The target is a biotin/lipoyl-containing protein from Acetobacteraceae.

Target sequence: PKDGAAAATVPAPPPDGGAGTVAATAPYFGHLCLTHPLRDAPFAPVGTKVAQGDVIALLTLETLQLSVVAPVTGTVTEVLAQPGVLLGYGATIMHIRPD

Starting binder sequence: GREEIRRLARELLEEEGGFEELDRFADYLADFLHNIAADPEIIRKLAQFSEERLERVFRIFEEAVGQNPNISPSERKRLVRVFKRILRRAIAAQ

In silico complex, binder last:
């Protein structure tokens, strides 16, 4: 059968980022920062292996820099959110394939 | 914990009125405010903000909520007022 689910239904998004991946979502609100401010280097570009709890991004809120951590140990497969955008709670930032 | 925050959120949302799906908004507030309240460093830093800076935080929250197409403009305003009341209580409890 065809994938009529993509056309015919709008179910609640799964907690994962698709088949075999998990979505890392914004735990707060704020402006997305994907690079380490002191190192001027990405926290977790596509292909990065991360451990559960590793900082993978920041959300900035005035002088607060709020950590976004990896929800699972795995490999970053896709970064969906653009740096600098304002994200609300629950917005998807990236997908991680669990080990 | 989360359930205490949810209970407070639901109470304040009900007082505010105008929410078609009261429980959905209570869960929304409880989930993300629990994440903030679970980290005492976040609350401590927020408690050090000037009133002016804290008001900017509330405007940023309103903007973030405004990106959600499932929240009407009137619900947005009311949600922000409830968020302010809860956050200020959390700060005051420090």
């Amino acid at each position: 059968p065809k994938d009529g689910a993509a056309a015919a239904t709008v179910p609640a998004p799964p907690p994962d980022g698709g088949a075999g991946t998990v979505a890392a979502t914004a735990p707060y609100f704020g402006h997305l920062c994907l690079t380490h401010p002191l190192r001027d280097a990405p926290f977790a570009p596509v292909g990065t292996k991360v451990a559960q709890g590793d900082v993978i991004a920041l959300l900035t809120l005035e002088t607060l820099q709020l950590s976004v951590v990896a929800p699972v140990t795995g490999t970053v497969t896709e970064v969906l959110a653009q740096p600098g955008v304002l994200l609300g709670y629950g917005a998807t930032i990236m997908h991680i394939r669990p080990d | 914990g989360r359930e205490e925050i949810r209970r407070l959120a639901r109470e304040l949302l009900e007082e505010e009125g105008g929410f078609e799906e009261l429980d959905r908004f209570a869960d929304y507030l409880a989930d993300f405010l629990h994440n903030i309240a679970a980290d005492p460093e976040i609350i401590r830093k927020l408690a050090q903000f000037s009133e002016e800076r804290l008001e900017r935080v509330f405007r940023i929250f309103e903007e973030a909520v405004g990106q959600n197409p499932n929240i009407s403009p009137s619900e947005r305003k009311r949600l922000v007022r409830v968020f302010k009341r809860i956050l200020r209580r959390a700060i005051a409890a420090q």

All structures and effects on binding described here are computed rather than measured, so they may be mistaken.

## Mutant 1

Binder Asp31, in helix 2, rests against target Tyr89. What happens when p.Asp31Arg reverses its charge?

Prediction: The substitution is expected to be damaging, and the starting design remains the baseline. Arg31 still touches Tyr89, but binder Val57 loses contact with target Leu61. The longer, positive side chain may shift how the binder sits, although the contacts give no clear cause.

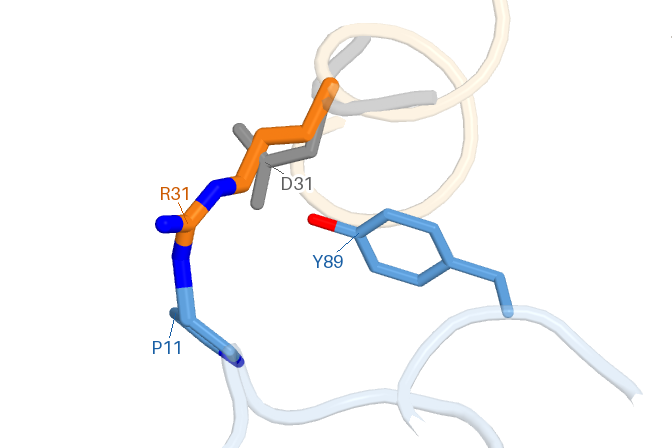
The p.Asp31Arg site near target Pro11 and Tyr89, with the old binder overlaid on the new pose, the old side chain gray, the new one orange and target residues blue. In every panel, a dashed line is a polar contact in that particular model; some don't hold up in repeat predictions, and the text doesn't count them.

## Mutant 2

Binder Tyr28 in helix 2 touches target Tyr89, and binder Lys45 in helix 3 touches target Leu64. How does p.Tyr28His with p.Lys45Met fare?

Prediction: The pair is predicted to be tolerated, with no clear gain, and is not kept. His28 has no stable target partner, Met45 stays against Leu64, and binder Ile60 picks up target His31. The contact between the two tyrosines seems dispensable, unless the other changes compensate for it.

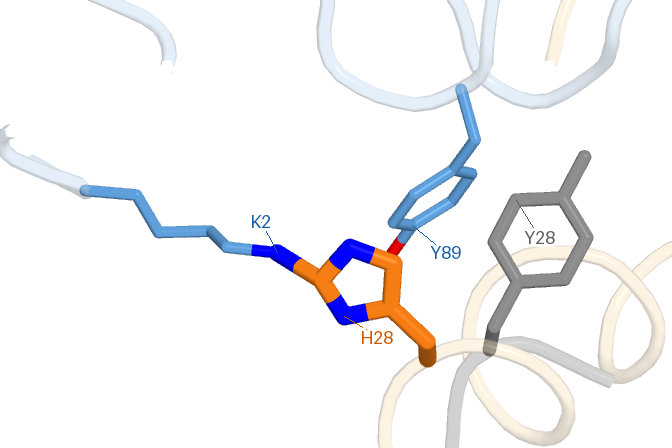
Binder p.Tyr28His, shown with target Lys2 and Tyr89.

## Mutant 3

In binder helix 4, Phe61 meets target Phe29 and Ala64 meets target Leu86. What follows from combining p.Phe61Asp and p.Ala64Leu?

Prediction: The computed effect is severely damaging, so the baseline stands. No reliable bound arrangement emerges, leaving the new contacts unknown. Burying a charge beside Phe29 could be costly, and a leucine could crowd Leu86, but neither substitution can be blamed alone.

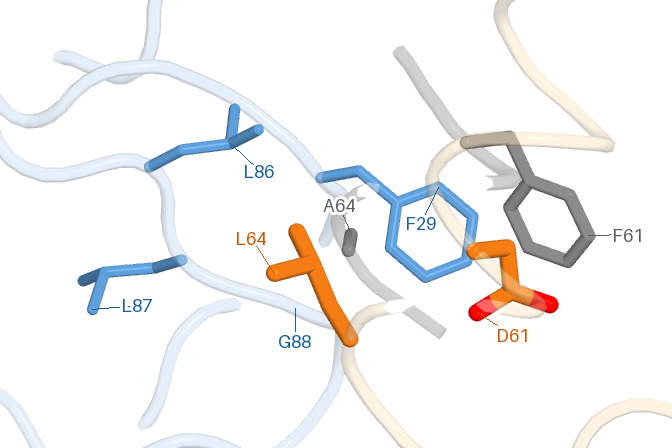
Binder p.Phe61Asp and p.Ala64Leu, with target Phe29, Leu86, Leu87 and Gly88.

## Mutant 4

Binder Asp31 contacts target Tyr89, while Arg53 in binder helix 4 lies against target Glu62 and forms a salt bridge with it. What do p.Asp31Leu and p.Arg53Tyr do together?

Prediction: They are predicted to be highly damaging and are dropped. Leu31 only grazes Tyr89, Tyr53 meets target Thr63 in place of Glu62, and binder Gln67 loses its hydrogen bond to the backbone of target Leu86. The missing charge pair is a plausible cause, though both substitutions may contribute.

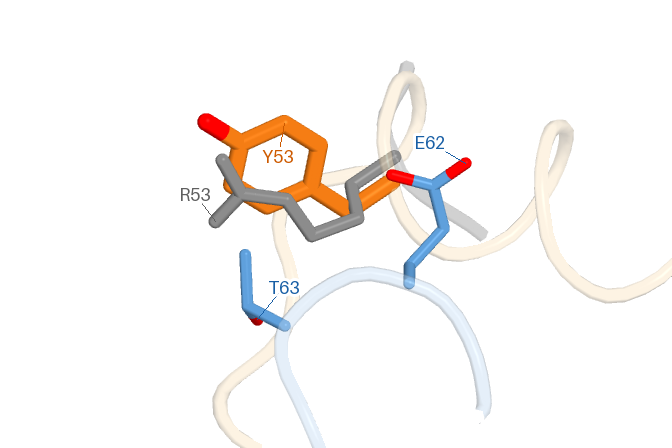
Binder p.Arg53Tyr near target Glu62 and Thr63, with the old binder overlaid on the new pose.

## Mutant 5

Ile71 sits in a binder loop and makes no lasting contact with the target. What is the effect of p.Ile71Val?

Prediction: This substitution is predicted to be advantageous, and the mutant becomes the baseline. Val71 has no lasting target contact either. Elsewhere, binder Phe32 gains target Gly88, binder Ile36 gains target Phe29, and binder Ile60 gains target His31, while binder Val57 leaves target Phe29 and Leu61. Removing one carbon may let the helices settle differently, but the contacts offer no direct explanation.

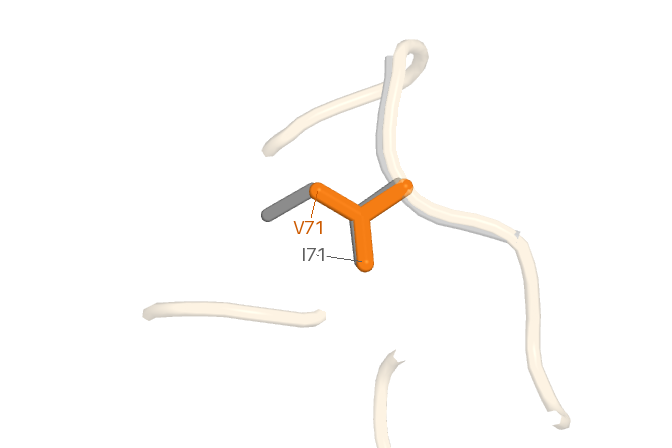
Binder p.Ile71Val, with the old binder overlaid on the new pose and no target residue near enough to draw.

## Mutant 6

Arg56, in binder helix 4, also touches target Glu62 and forms a salt bridge with it. How does p.Arg56Tyr compare with the new baseline?

Prediction: A strongly damaging effect is expected, so Arg56 stays. Tyr56 touches Glu62 but cannot pair with its charge. Among other shifts, binder Arg53 gains a hydrogen bond to target Thr63, while binder Phe32 and Ile36 lose their newly acquired contacts. Simply filling the space beside Glu62 appears to be no substitute for a positive charge.

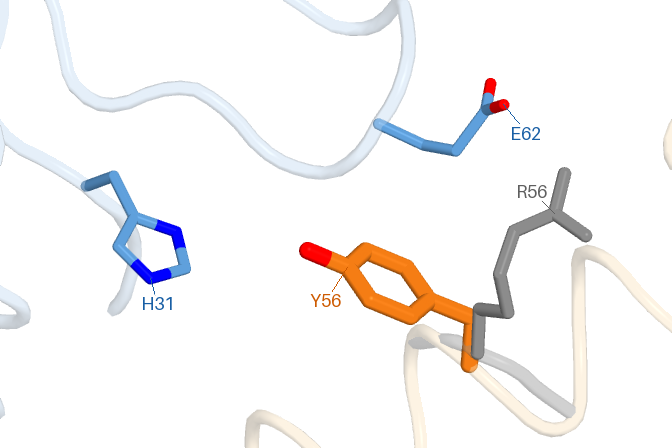
Binder p.Arg56Tyr alongside target His31 and Glu62.

## Mutant 7

Phe32 in binder helix 2 lies against target Phe29 and Gly88, and Phe49 in a binder loop lies against target Glu62 and Leu64. What comes of p.Phe32Ser plus p.Phe49Leu?

Prediction: The combination is modelled as damaging and is set aside. Ser32 only brushes target Phe29 and Tyr89, and Leu49 keeps Leu64 but loses Glu62. Small, polar serine probably leaves the target's aromatic surface poorly covered, although its effect cannot be separated from that of Leu49.

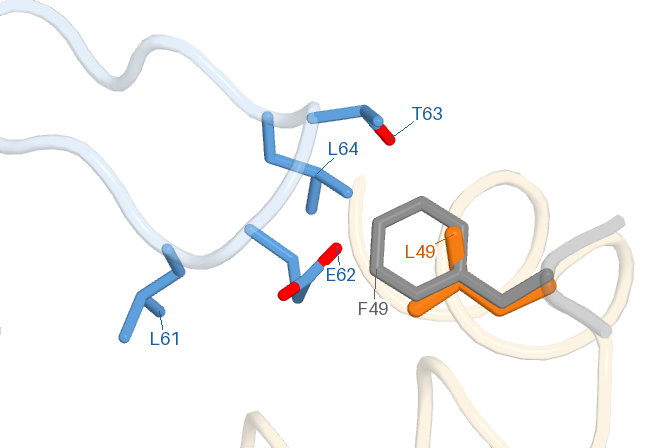
Binder p.Phe49Leu, with target Leu61, Glu62, Thr63 and Leu64.

## Mutant 8

Binder Arg53 pairs with the negative charge of target Glu62. What does p.Arg53Asn do on its own?

Prediction: It is predicted to be severely damaging, leaving the baseline unchanged. Asn53 hardly reaches Glu62, the salt bridge disappears, and binder Ile60 loses contact with target Leu86. This single substitution shows that position 53 matters in the model, most likely because arginine supplies both reach and charge.

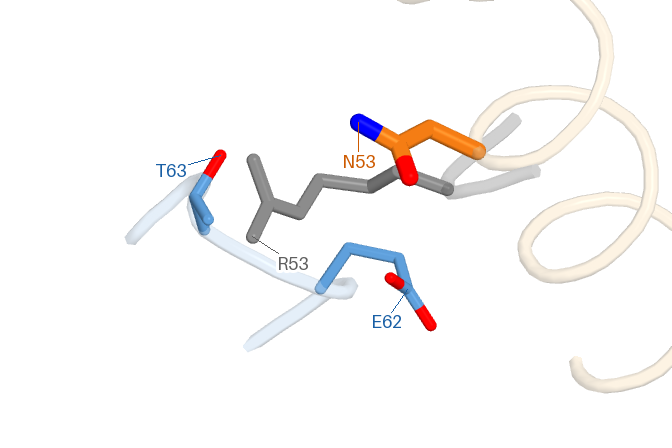
Binder p.Arg53Asn beside target Glu62 and Thr63.

## Mutant 9

Asn35 in binder helix 2 hydrogen-bonds to the backbone of target Pro27 and touches target Tyr28, while binder Arg53 bridges to target Glu62. What if p.Asn35Gln and p.Arg53Gln are made together?

Prediction: The computed outcome is damaging, and neither is kept. Gln35 retains the Tyr28 contact without the hydrogen bond, and Gln53 touches Glu62 without a salt bridge. Binder Ile60 again loses target Leu86. Either lost polar interaction could matter. The penalty is smaller than with Asn53, perhaps because glutamine is long enough to stay against Glu62.

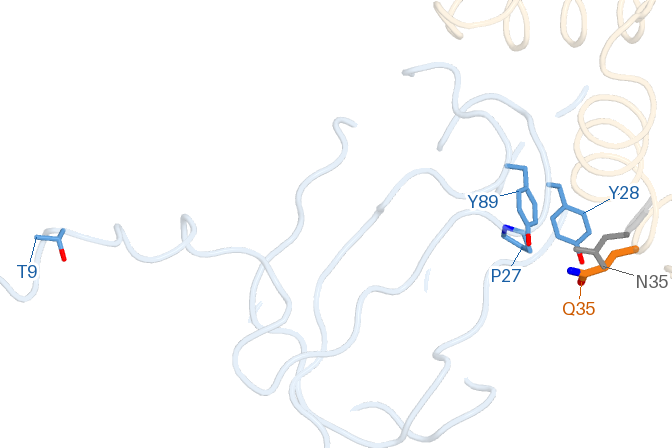
Binder p.Asn35Gln, with target Thr9, Pro27, Tyr28 and Tyr89.

## Mutant 10

Binder Phe32 contacts target Phe29 and Gly88, while Gln67 in binder helix 4 only grazes target Leu86 in this baseline. How does p.Phe32Leu with p.Gln67Asn fare?

Prediction: The pair is predicted to be advantageous and joins Val71 in the baseline. Leu32 nestles against target Tyr28, Phe29 and Tyr89, while Asn67 still only grazes Leu86. Binder Tyr28 regains target Tyr89 and binder Val57 regains target Phe29 and Leu61, though binder Ile36 and Ile60 lose target Phe29 and His31, respectively. Leucine may fit among the three rings better than phenylalanine does, but Asn67 could share the credit.

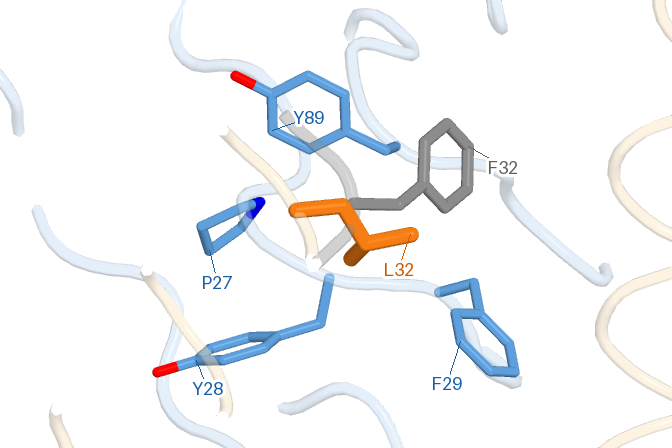
Binder p.Phe32Leu among target Pro27, Tyr28, Phe29 and Tyr89, with the old binder overlaid on the new pose.

## Mutant 11

Arg24, in binder helix 2, has no stable contact with the target. What does p.Arg24Leu change?

Prediction: The substitution is expected to be tolerated, leaving the design about level with the baseline, and is not adopted. Leu24 now touches target Val10. This hydrophobic contact lies outside the main site and may bury too little surface to matter.

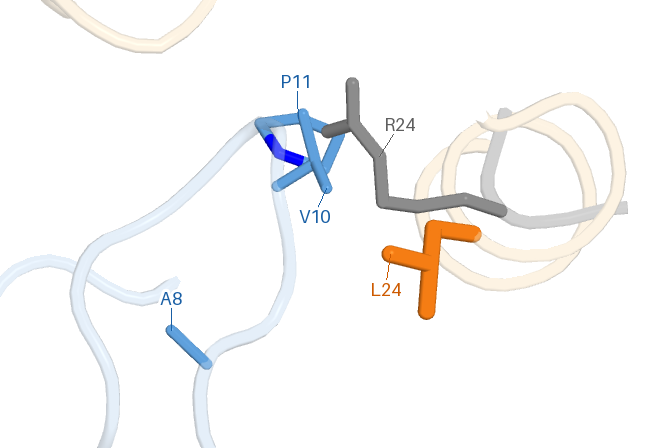
Binder p.Arg24Leu near target Ala8, Val10 and Pro11.

## Mutant 12

Binder Leu32 sits against target Tyr28, Phe29 and Tyr89. What is the result of p.Leu32Gln?

Prediction: The modelled effect is highly damaging, so Leu32 stays. Gln32 holds on to Tyr89 alone, and binder Ile42 loses target Tyr28. Since glutamine is close to leucine in size, polarity is the likely problem: its amide is costly to bury among aromatic rings. That reading also fits the earlier mutant carrying Ser32.

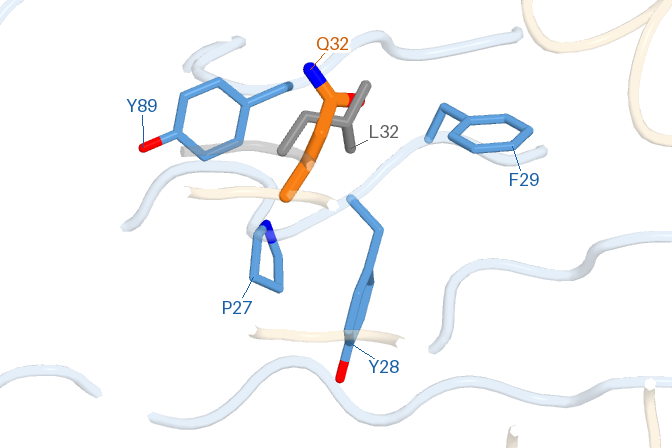
Binder p.Leu32Gln, with target Pro27, Tyr28, Phe29 and Tyr89.

## Mutant 13

Ile36 in binder helix 2 leans on target Tyr28. How does the design respond to p.Ile36Leu?

Prediction: With little computed difference, the swap is tolerated but not carried forward. Leu36 makes the same contact with Tyr28, suggesting that this spot accepts either branching pattern in a hydrophobic side chain of this size.

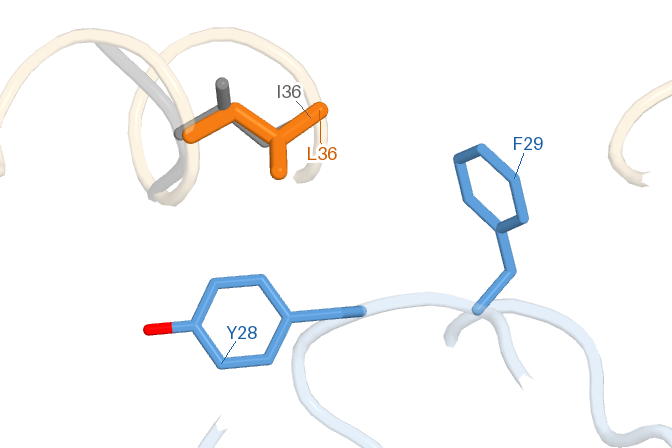
Binder p.Ile36Leu beside target Tyr28 and Phe29.

## Mutant 14

Binder Phe61 rests against target Phe29. What happens with p.Phe61Val?

Prediction: Valine is predicted to be severely damaging, and the baseline keeps Phe61. Val61 still touches Phe29, but that target ring now meets binder Ala64 and Val65 and loses binder Val57 and Ile60. The smaller side chain probably leaves a gap that rearranges the packing, so hydrophobic character alone seems insufficient here.

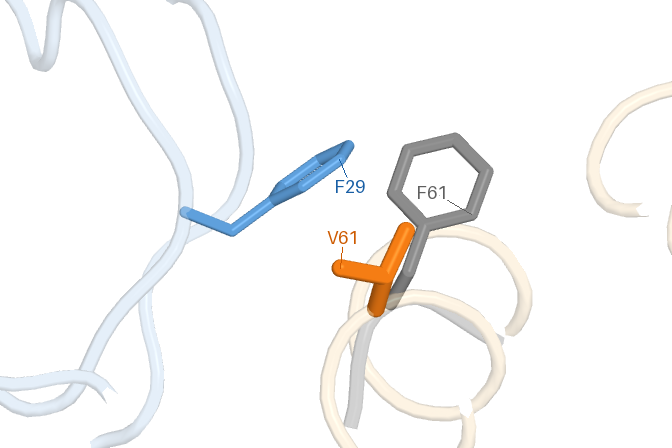
Binder p.Phe61Val next to target Phe29.

## Mutant 15

Binder Arg24 lacks a steady target partner, and Glu63 in binder helix 4 touches target Leu86. What do p.Arg24Val and p.Glu63Asp do together?

Prediction: They are expected to be tolerated, with no clear net change, and the baseline holds. Val24 reaches target Val10 and Pro11, but the shorter Asp63 only skims Leu86, and binder Ile60 loses that residue. The gains and losses may cancel, or each may be minor.

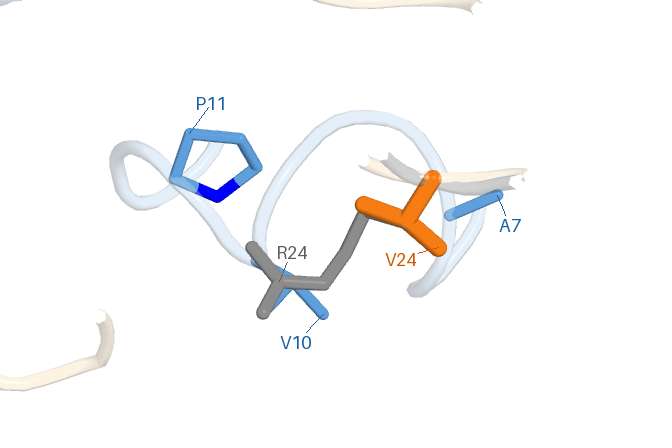
Binder p.Arg24Val near target Ala7, Val10 and Pro11, with the old binder overlaid on the new pose.

## Mutant 16

From its loop, binder Phe49 contacts target Glu62 and Leu64. What is the effect of p.Phe49Met?

Prediction: Methionine is predicted to be tolerated, roughly matching the baseline without replacing it. Met49 keeps Leu64 and gives up Glu62, while binder Arg53 adds a contact with target Thr63. An aromatic ring therefore seems optional here when a flexible hydrophobic side chain covers Leu64.

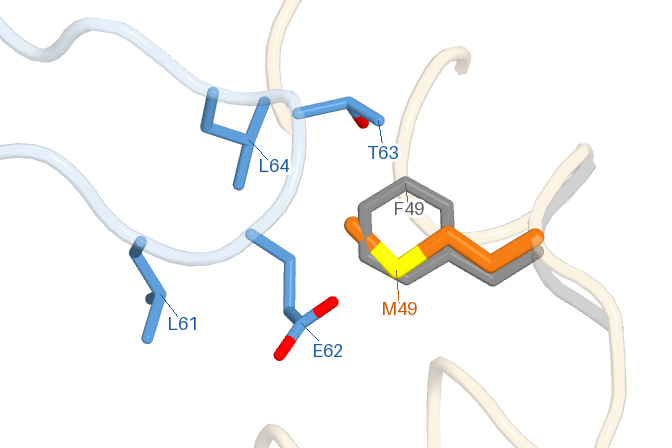
Binder p.Phe49Met, with target Leu61, Glu62, Thr63 and Leu64.

## What this target wants

The best design overall is mutant 10, which carries p.Phe32Leu, p.Gln67Asn and p.Ile71Val. Together they are predicted to be strongly advantageous over the start, and the interface is modelled with confidence.

Final binder sequence: GREEIRRLARELLEEEGGFEELDRFADYLADLLHNIAADPEIIRKLAQFSEERLERVFRIFEEAVGNNPNVSPSERKRLVRVFKRILRRAIAAQ

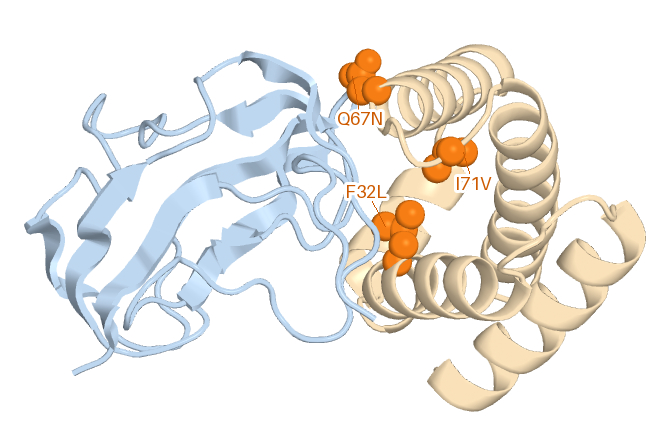
The whole final complex, with the target pale blue, the binder pale orange and the side chains that differ from the start as orange spheres.

The predictions favor well-fitted hydrophobic cover for target Tyr28, Phe29 and Tyr89, with leucine at binder position 32 and a large aromatic ring at 61. They also favor long, positive side chains at binder positions 53 and 56, where both arginines form salt bridges with target Glu62. Binder Asn35, which bonds to the backbone of target Pro27, and binder Asp31 also seem worth keeping.

Around this core, binder Val57 and Ile60 cover target Phe29 and Leu61. Binder position 36 accepts isoleucine or leucine, and 49 accepts phenylalanine or methionine. Extra contacts from position 24 bring no clear predicted gain, whereas valine at 71 helps from outside the interface. The predictions argue against polar residues at 32, smaller side chains at 61, arginine at 31, and neutral replacements for either arginine facing Glu62.